# Tuning a minibinder against thiamine-phosphate synthase

An arginine near the start of a helix presents its long, positively charged side chain at one end of a site on thiamine-phosphate synthase from the Bacteroidota/Chlorobiota group. A minibinder of 71 residues meets this site mainly through its first and third helices.

Target sequence: MRDPDFRYYLITDRKQCHPRPLTEVVKQACREGIKAVQLREKDLGGRALFALAGELREITRRWEARLFINDRTDVALAVGADGVHCRETGVSPARIKNLQSSLVVGSSVHSIEASRRAEKEGADFLLFGPVFYTASKAKYGAPQGIEALQEVVEAAAVPVFAVGGITPERAPQCRSAGAYGVAGISSVMPADSVEQQVNRWRSILHTL

Starting binder: DDDDDELLDRVFDALHAFMADPDEEPDEDDLEDLLERARDRFEDDAPMQRVISKVMRQFERIRRRRRRRRR

The predicted pose of the binder on its target:
Amino acid sequence: MRDPDFRYYLITDRKQCHPRPLTEVVKQACREGIKAVQLREKDLGGRALFALAGELREITRRWEARLFINDRTDVALAVGADGVHCRETGVSPARIKNLQSSLVVGSSVHSIEASRRAEKEGADFLLFGPVFYTASKAKYGAPQGIEALQEVVEAAAVPVFAVGGITPERAPQCRSAGAYGVAGISSVMPADSVEQQVNRWRSILHTL
Amino acid sequence: DDDDDELLDRVFDALHAFMADPDEEPDEDDLEDLLERARDRFEDDAPMQRVISKVMRQFERIRRRRRRRRR
């Protein structure tokens, strides 16, 4: 079975957790039922990322959640992560699978052409977006929208997660378009109550 | 230890570059040297030994293919 066992893909941003440590937010999220975490801290060098990944590996293992490392396959192998997340312009899914075929590979894609390429190269699931407006992606132009999401979902043979501006209110539209699940940062990372936000996502998605 | 930290920094930097583009690796002798030093320095770190072994195997495969094909 190749389908992910999760419907909410939590992406980290430790700066949004401040003043709480990232590890405390992730621990709370996993305790409340989050099953998948992508460690994405682009400003950390390899050694610092390795240390943080080790801490998150212990947390995610305790709660039987999956751990993905953004970009750094070397770190993923070193801490025994479940998988790696690829950017469109980064290391290909094929190279990652060649190093260790058991690594699960998720890929960020921004077009139907990129989604076809990522799947052909061995991506196990896709993140497509931004579907809605987000400040972090404003410099790349208008969001892709629900129609584009639906087109990618229809073309892909692997699960597609919607990302970019996905609030609980917007998630049903993504699911109706055929998204397998959703991915996000800001719904959980800065939340005053991680428990409340995770419960909202469970209610909307029916499973995490 | 500061020396271990510096070695790890260099190892992860080299691994990152290798993962990004193994065909344009700046100096394959430098990566192999760093990995051998890390293997010795962190011999009791099973996760580190596993990643080193996988990368070295990939590195040797690329070198063997280039030499045997002669093109």
């Amino acid at each position: 079975m190749r389908d992910p066992d999760f419907r909410y893909y939590l992406i980290t941003d430790r700066k949004q957790c401040h003043p709480r440590p990232l590890t405390e937010v992730v621990k709370q999220a996993c305790r409340e039922g989050i099953k998948a975490v992508q460690l994405r801290e682009k400003d950390l060098g390899g050694r610092a990322l390795f240390a943080l990944a080790g801490e998150l590996r212990e947390i995610t293992r305790r709660w039987e959640a999956r751990l993905f490392i953004n970009d750094r396959t070397d770190v993923a192998l070193a801490v025994g992560a479940d998988g790696v997340h690829c950017r469109e312009t980064g290391v290909s899914p094929a190279r990652i699978k060649n190093l260790q075929s058991s690594l699960v590979v998720g890929s960020s894609v921004h077009s139907i052409e990129a989604s076809r390429r990522a799947e052909k190269e061995g991506a196990d699931f896709l993140l497509f977006g931004p579907v809605f407006y987000t400040a972090s992606k404003a410099k790349y132009g208008a969001p892709q929208g629900i129609e584009a999401l639906q087109e990618v979902v229809e073309a892909a043979a692997v699960p597609v997660f919607a990302v970019g501006g996905i609030t609980p209110e917007r998630a049903p539209q993504c699911r109706s378009a055929g998204a397998y699940g959703v991915a996000g940062i800001s719904s959980v990372m800065p939340a005053d109550s991680v428990e409340q936000q995770v419960n909202r996502w469970r209610s909307i998605l029916h499973t995490l | 230890d500061d020396d271990d930290d510096e070695l790890l920094d260099r190892v992860f930097d080299a691994l990152h570059a290798f993962m990004a583009d193994p065909d344009e690796e700046p100096d394959e002798d430098d990566l192999e040297d760093l990995l051998e030093r890390a293997r010795d320095r962190f011999e009791d770190d099973a996760p580190m030994q596993r990643v080193i072994s996988k990368v070295m195997r990939q590195f040797e495969r690329i070198r063997r293919r280039r030499r045997r094909r002669r093109r």

All structures and outcomes here are computed predictions, with no binding measurements behind them.

Initially, binder Asp5, Leu8 and Asp9 surround that arginine, Arg47. Binder Phe12 lies against target Gly46, Phe50, Val75 and Ala78, while helix 3 reaches target Leu77 and Leu99. Each candidate is compared with the parent sequence, the best design up to that point.

## 1. Ala20Ile/Lys54Asn

Ala20Ile/Lys54Asn gives a large predicted loss. In the parent sequence, Ala20 on helix 1 only grazes target Val91, whereas Lys54 on helix 3 rests on target Leu77 and hydrogen-bonds to Gln100. Asparagine may be too short to do the same, but the candidate cannot be placed reliably, and either mutation could be responsible.

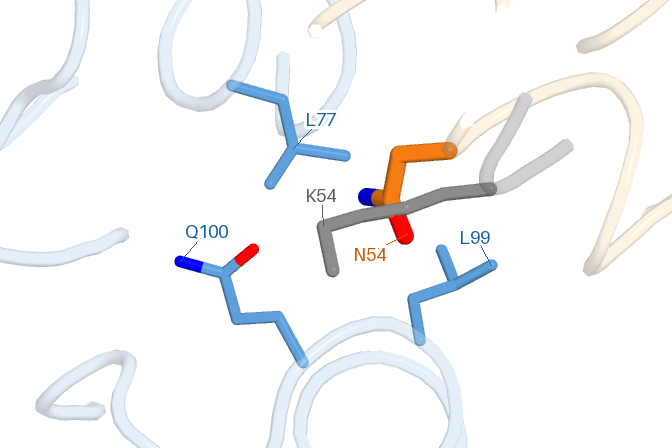
Lys54Asn overlaid near target Leu77, Leu99 and Gln100, with the old side chain gray, the new one orange and target residues blue. These views use one predicted model apiece and draw its polar contacts as dashes; the text goes by what most predictions agree on, which may be fewer bonds.

## 2. Phe12Ile

With Phe12Ile, the modelled interface deteriorates sharply. The original ring on helix 1 spans target Gly46, Phe50, Val75 and Ala78, and no dependable arrangement emerges without it. Isoleucine is also hydrophobic, but its shorter, branched shape probably cannot cover that surface.

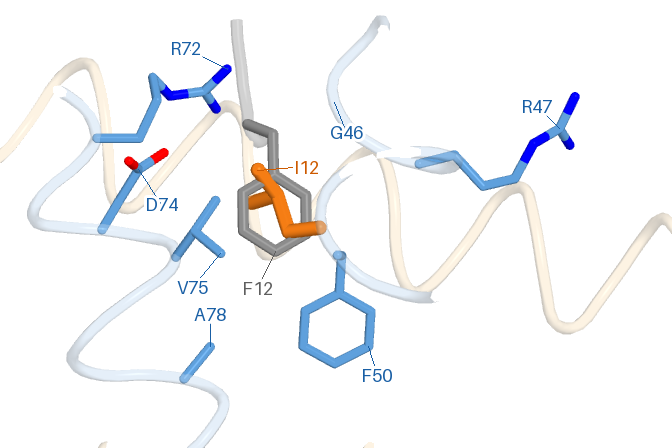
Phe12Ile among target Gly46, Phe50, Val75 and Ala78.

## 3. Val51Ala

Val51Ala is predicted to strengthen binding. Valine on helix 3 touches target Leu77, while alanine sits against Phe50 and Ala78. The smaller side chain appears to let the binder settle differently: its Met19 gains the Leu77 contact that Lys54 loses, and its Ala20 backbone hydrogen-bonds to target Arg95. Ala51 is carried forward.

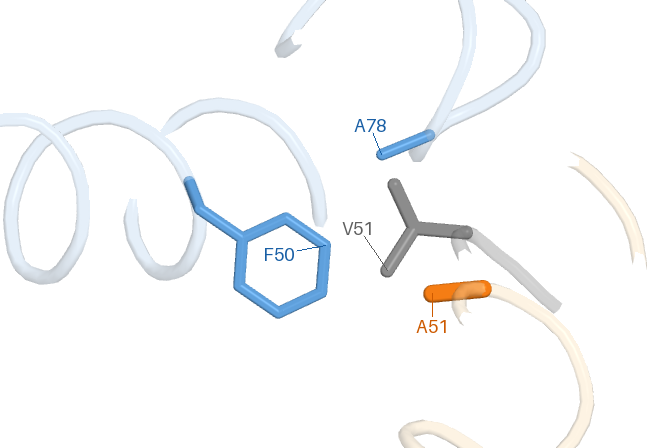
Val51Ala overlaid beside target Phe50 and Ala78.

## 4. Asp9Glu/Met19Val/Ala51Ser

A large predicted loss follows Asp9Glu/Met19Val/Ala51Ser. Glu9 keeps the negative charge but not the salt bridge to target Arg47. Val19 exchanges target Leu77 for Thr73, and the polar Ser51 loses target Ala78. New hydrogen bonds elsewhere apparently do not compensate.

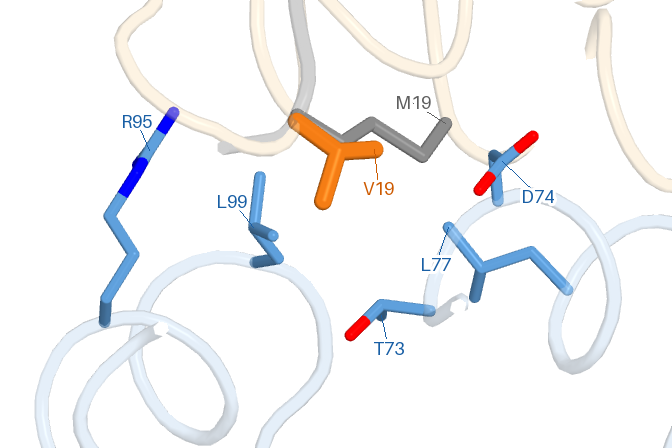
Met19Val near target Thr73, Asp74, Leu77 and Leu99.

## 5. Leu8Gln/Asp9Tyr/Ile62Arg

Leu8Gln/Asp9Tyr/Ile62Arg is predicted to weaken binding greatly. The new contacts are too uncertain to read, but the old ones suggest why. Helix 1 gives up both a hydrophobic neighbor and a charge partner for target Arg47, while helix 3 acquires a charge where isoleucine lay against target Leu99.

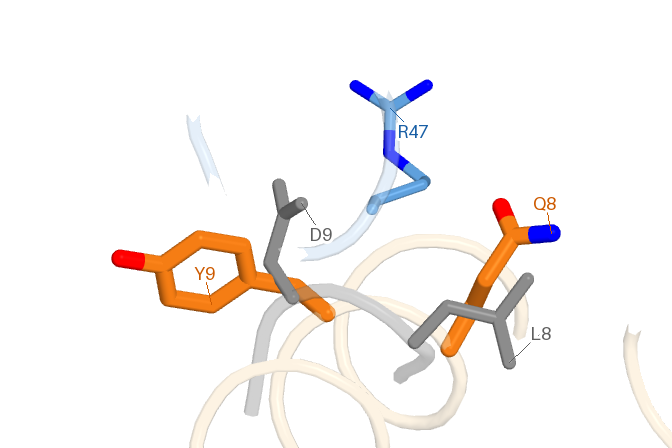
Asp9Tyr and Leu8Gln overlaid beside target Arg47.

## 6. Met19Thr/Gln58Leu

The modelled interface improves with Met19Thr/Gln58Leu. Thr19 on helix 1 keeps target Asp74 and Leu99, releases Leu77 and makes a backbone hydrogen bond to Arg95 as binder Ala20 loses its own. On helix 3, Leu58 touches target Leu77 as glutamine did, plausibly offering a better hydrophobic match. Both mutations are kept, though their contributions cannot be separated.

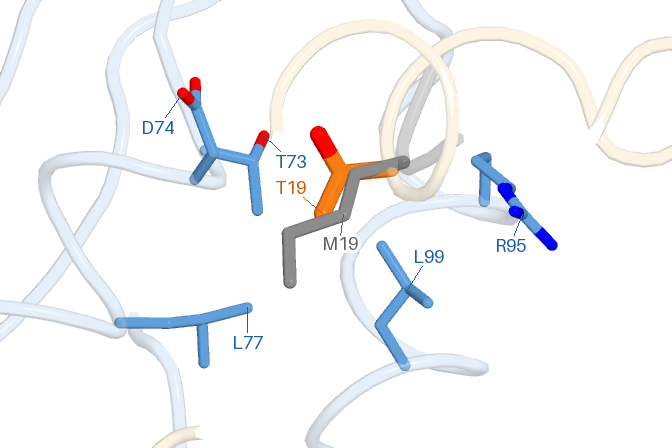
Met19Thr near target Asp74, Leu77, Arg95 and Leu99.

## 7. Asp9Gln

Asp9Gln produces a large predicted loss. Aspartate forms a salt bridge with target Arg47, whereas the neutral glutamine finds no lasting partner. In this parent sequence, the charge pair seems important for holding helix 1.

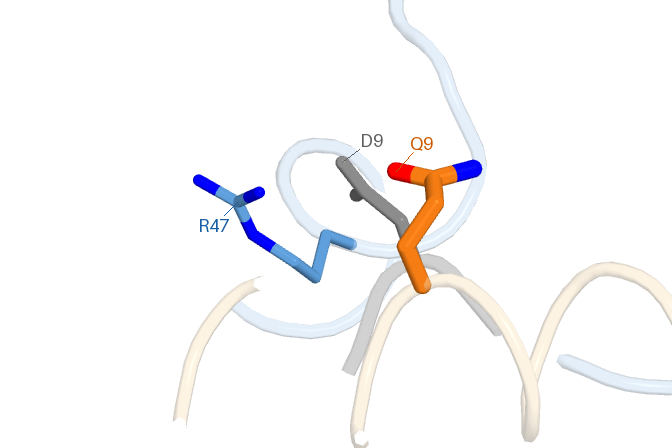
Asp9Gln with target Arg47.

## 8. Asp5Gln/His16Tyr/Ala51Ile

Under Asp5Gln/His16Tyr/Ala51Ile, the modelled interface deteriorates markedly. Gln5 replaces a salt bridge to target Arg47 with a hydrogen bond, and the bulkier Ile51 loses target Ala78. Tyr16 on helix 1 adds a hydrogen bond to target Asp71 and contact with Asp74, so extra contacts in one place need not mean a better design.

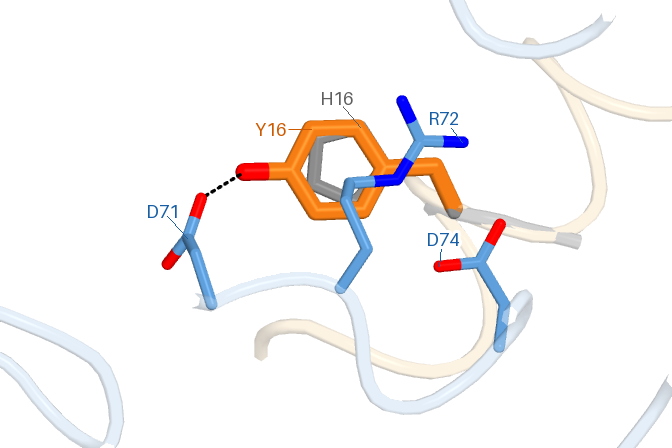
His16Tyr beside target Asp71, Arg72 and Asp74.

## 9. Thr19His/Arg65Ile

Thr19His/Arg65Ile is predicted to weaken binding. His19 retains the backbone bond to target Arg95 but loses Leu99. On helix 3, isoleucine cannot reproduce the hydrogen bond from Arg65 to the backbone of target Asn98, and binder Arg61 loses its bond to target Gln100. These losses may outweigh added packing by binder Lys54 and Leu58.

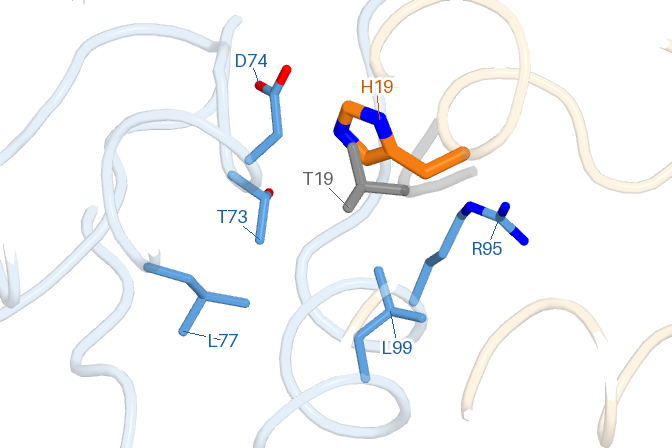
Thr19His near target Asp74, Arg95 and Leu99.

## 10. Ile62Leu

Ile62Leu leaves predicted binding essentially unchanged. Isoleucine on helix 3 only brushes target Leu99, and leucine is similarly loose against Asn98 and Leu99, so there is probably little packing to alter. The parent sequence keeps Ile62.

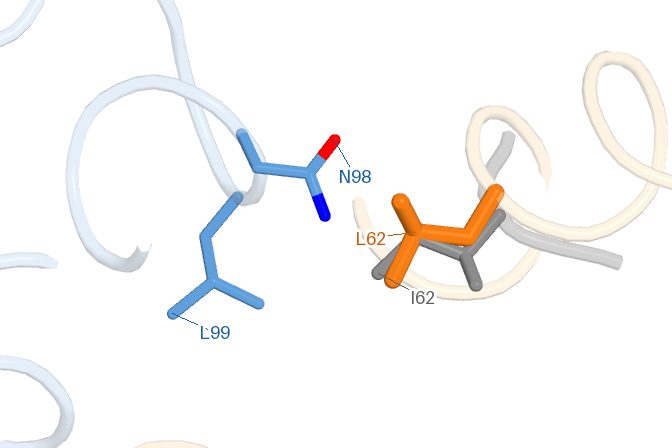
Ile62Leu beside target Asn98 and Leu99.

## 11. Ala51Glu/Lys54Arg

For Ala51Glu/Lys54Arg, the predicted loss is large. Glu51 brings a charge against the nonpolar target Phe50 and loses Ala78, while Arg54 gives up target Gly80 and scarcely reaches Ala78. The salt bridge from binder Asp9 to target Arg47 also disappears, suggesting that the disturbance spreads to helix 1.

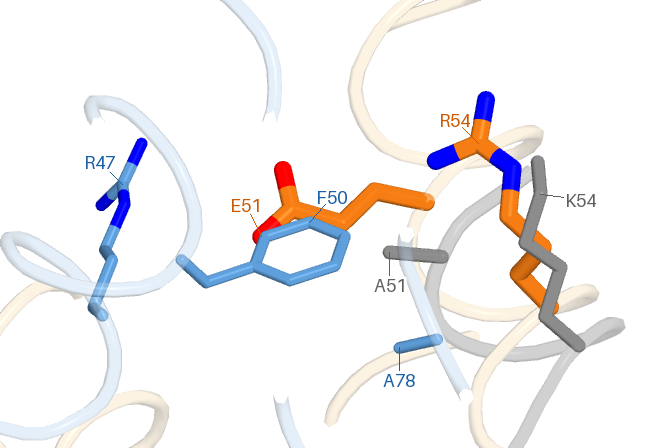
Lys54Arg and Ala51Glu overlaid with target Arg47, Phe50 and Ala78.

## 12. Phe12Met/Thr19Leu/Ala51Tyr

The modelled interface deteriorates severely with Phe12Met/Thr19Leu/Ala51Tyr. All three positions keep their packing partners, and Tyr51 even hydrogen-bonds to target Asp74. However, Leu19 lacks the backbone bond to target Arg95, and binder Asp9 loses its salt bridge. A large ring at position 51 may shift the helices, although its effect is not isolated.

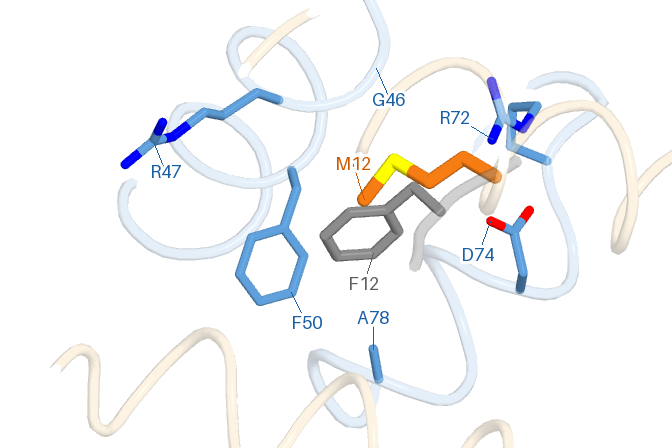
Phe12Met among target Gly46, Phe50 and Arg72.

## 13. Leu15Phe/Phe18His

Leu15Phe/Phe18His brings a steep predicted loss. On helix 1 of the parent sequence, Leu15 lies against target Asp74 and the Phe18 backbone bonds to target Arg95. Added bulk at one position or polarity at the other could unsettle the helix, but there is no trustworthy model of the complex to check.

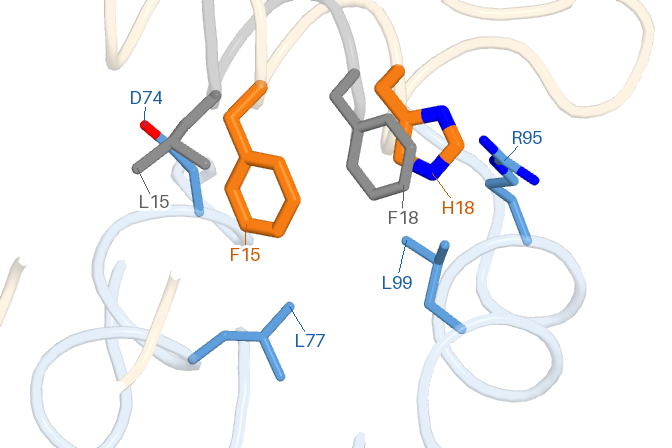
Leu15Phe and Phe18His near target Asp74, Leu77, Arg95 and Leu99.

## 14. Asp13Glu/Glu24Ala/Ile62Leu

Asp13Glu/Glu24Ala/Ile62Leu yields a predicted gain. Direct contacts explain little: position 13 on helix 1 has no stable partner before or after, loop residue Ala24 just grazes target Arg95, and Leu62 remains peripheral. The benefit may be indirect, since binder Phe18 now meets target Leu99 and the binder's Asp21 backbone bonds to Arg95. All three mutations enter the parent sequence.

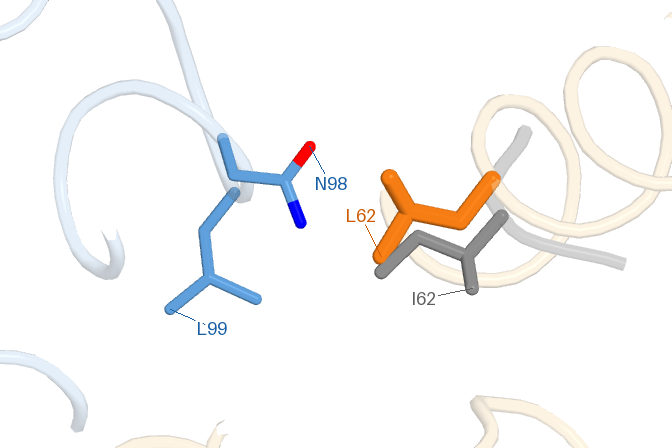
Ile62Leu with target Asn98 and Leu99.

## 15. Asp9Gln/Arg65Asp

Asp9Gln/Arg65Asp is predicted to strengthen binding. Gln9 trades the salt bridge for hydrogen bonds to the backbone of target Gly46 and Arg47. Asp65 still bonds to target Asn98 and adds a salt bridge with Arg95, while binder Phe12 gains target Asp74, Val75 and Ala78.

Both mutations are retained. Asp9Gln alone was strongly disfavored in candidate 7, so its effect may depend on the surrounding sequence, or the new charge pair may offset its cost.

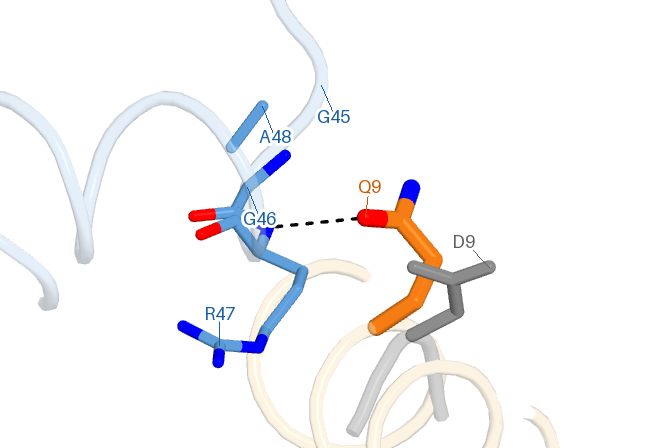
Asp9Gln beside target Gly45, Gly46, Arg47 and Ala48.

## 16. Glu32Arg

With Glu32Arg comes a large predicted loss. Neither side chain at this helix 2 position has a steady hold on the target, yet binder Gln9 loses its contacts with target Gly46 and Arg47. The charge reversal might act through the binder's fold or overall electrostatics; local contacts cannot tell us.

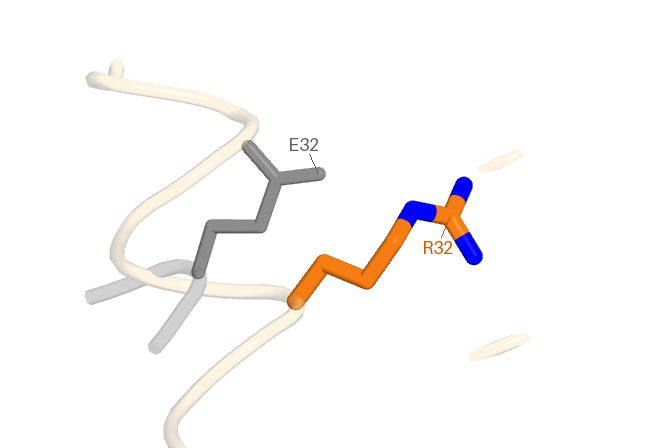
Glu32Arg, with no target residue near enough to draw.

## 17. Asp5His/Gln9Lys/Phe12Tyr

Asp5His/Gln9Lys/Phe12Tyr is predicted to weaken binding drastically, leaving the binder's placement uncertain. Target Arg47 loses its acidic partner at binder position 5, and a positive lysine replaces its hydrogen-bonding glutamine. Tyr12 adds a hydroxyl to a ring in largely nonpolar surroundings. Any of these could contribute.

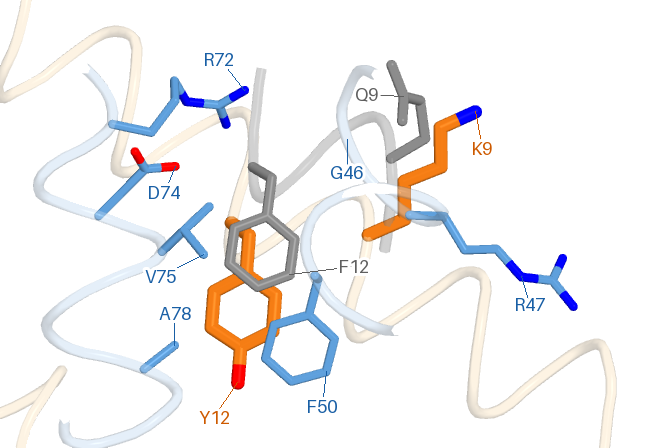
Phe12Tyr and Gln9Lys near target Gly46, Arg47, Phe50 and Val75.

## 18. Gln49Met

The modelled interface deteriorates greatly with Gln49Met. This helix 3 position makes no consistent target contact in either form. Even so, binder Gln9 and Glu13 lose hydrogen bonds to target Gly46, and Glu13 loses a salt bridge that it makes with target Arg72 in the parent sequence. The effect is presumably indirect.

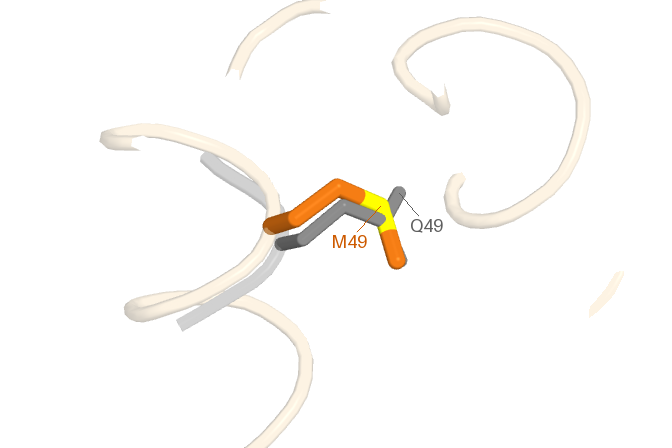
Gln49Met, with no target residue within drawing range.

## The resulting design

Candidate 15 is the best overall, with a confidently modelled interface and a large predicted gain over the start. It carries Asp9Gln/Asp13Glu/Met19Thr/Glu24Ala/Val51Ala/Gln58Leu/Ile62Leu/Arg65Asp.

Final binder: DDDDDELLQRVFEALHAFTADPDAEPDEDDLEDLLERARDRFEDDAPMQRAISKVMRLFERLRRDRRRRRR

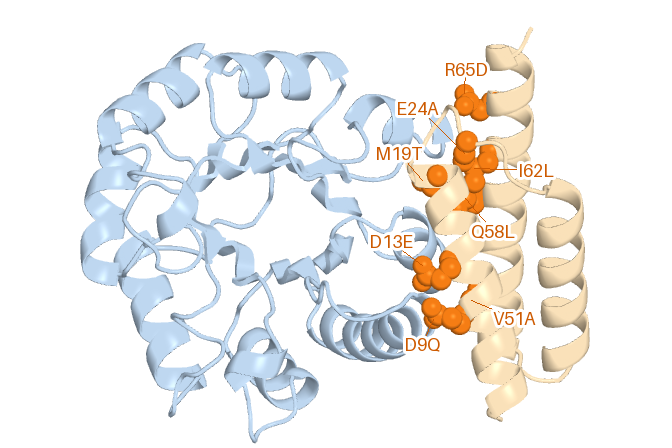
The final complex, with the target pale blue, the binder pale orange and side chains that differ from the start as orange spheres.

## What this target wants

On helix 1, the predictions favor phenylalanine at position 12, covering target Gly46, Phe50, Val75 and Ala78. Around target Arg47, they favor acidic Asp5, hydrophobic Leu8 and a polar partner at position 9: aspartate, or glutamine in the final sequence context. Binder Glu13 and Asp65 supply negative charges for target Arg72 and Arg95, respectively, and the backbone of binder Phe18 and Thr19 also holds Arg95.

On helix 3, the preferred design has a small alanine at position 51 against target Phe50 and Ala78, and a hydrophobic leucine at 58 against target Leu77 and Leu99.

The predictions argue against isoleucine at binder position 12, losing a salt bridge to Arg47 without compensation, and enlarging Ala51, although only the comparison with valine isolates that position. They also disfavor Glu32Arg and Gln49Met, so a residue that does not touch the target cannot be assumed free to change.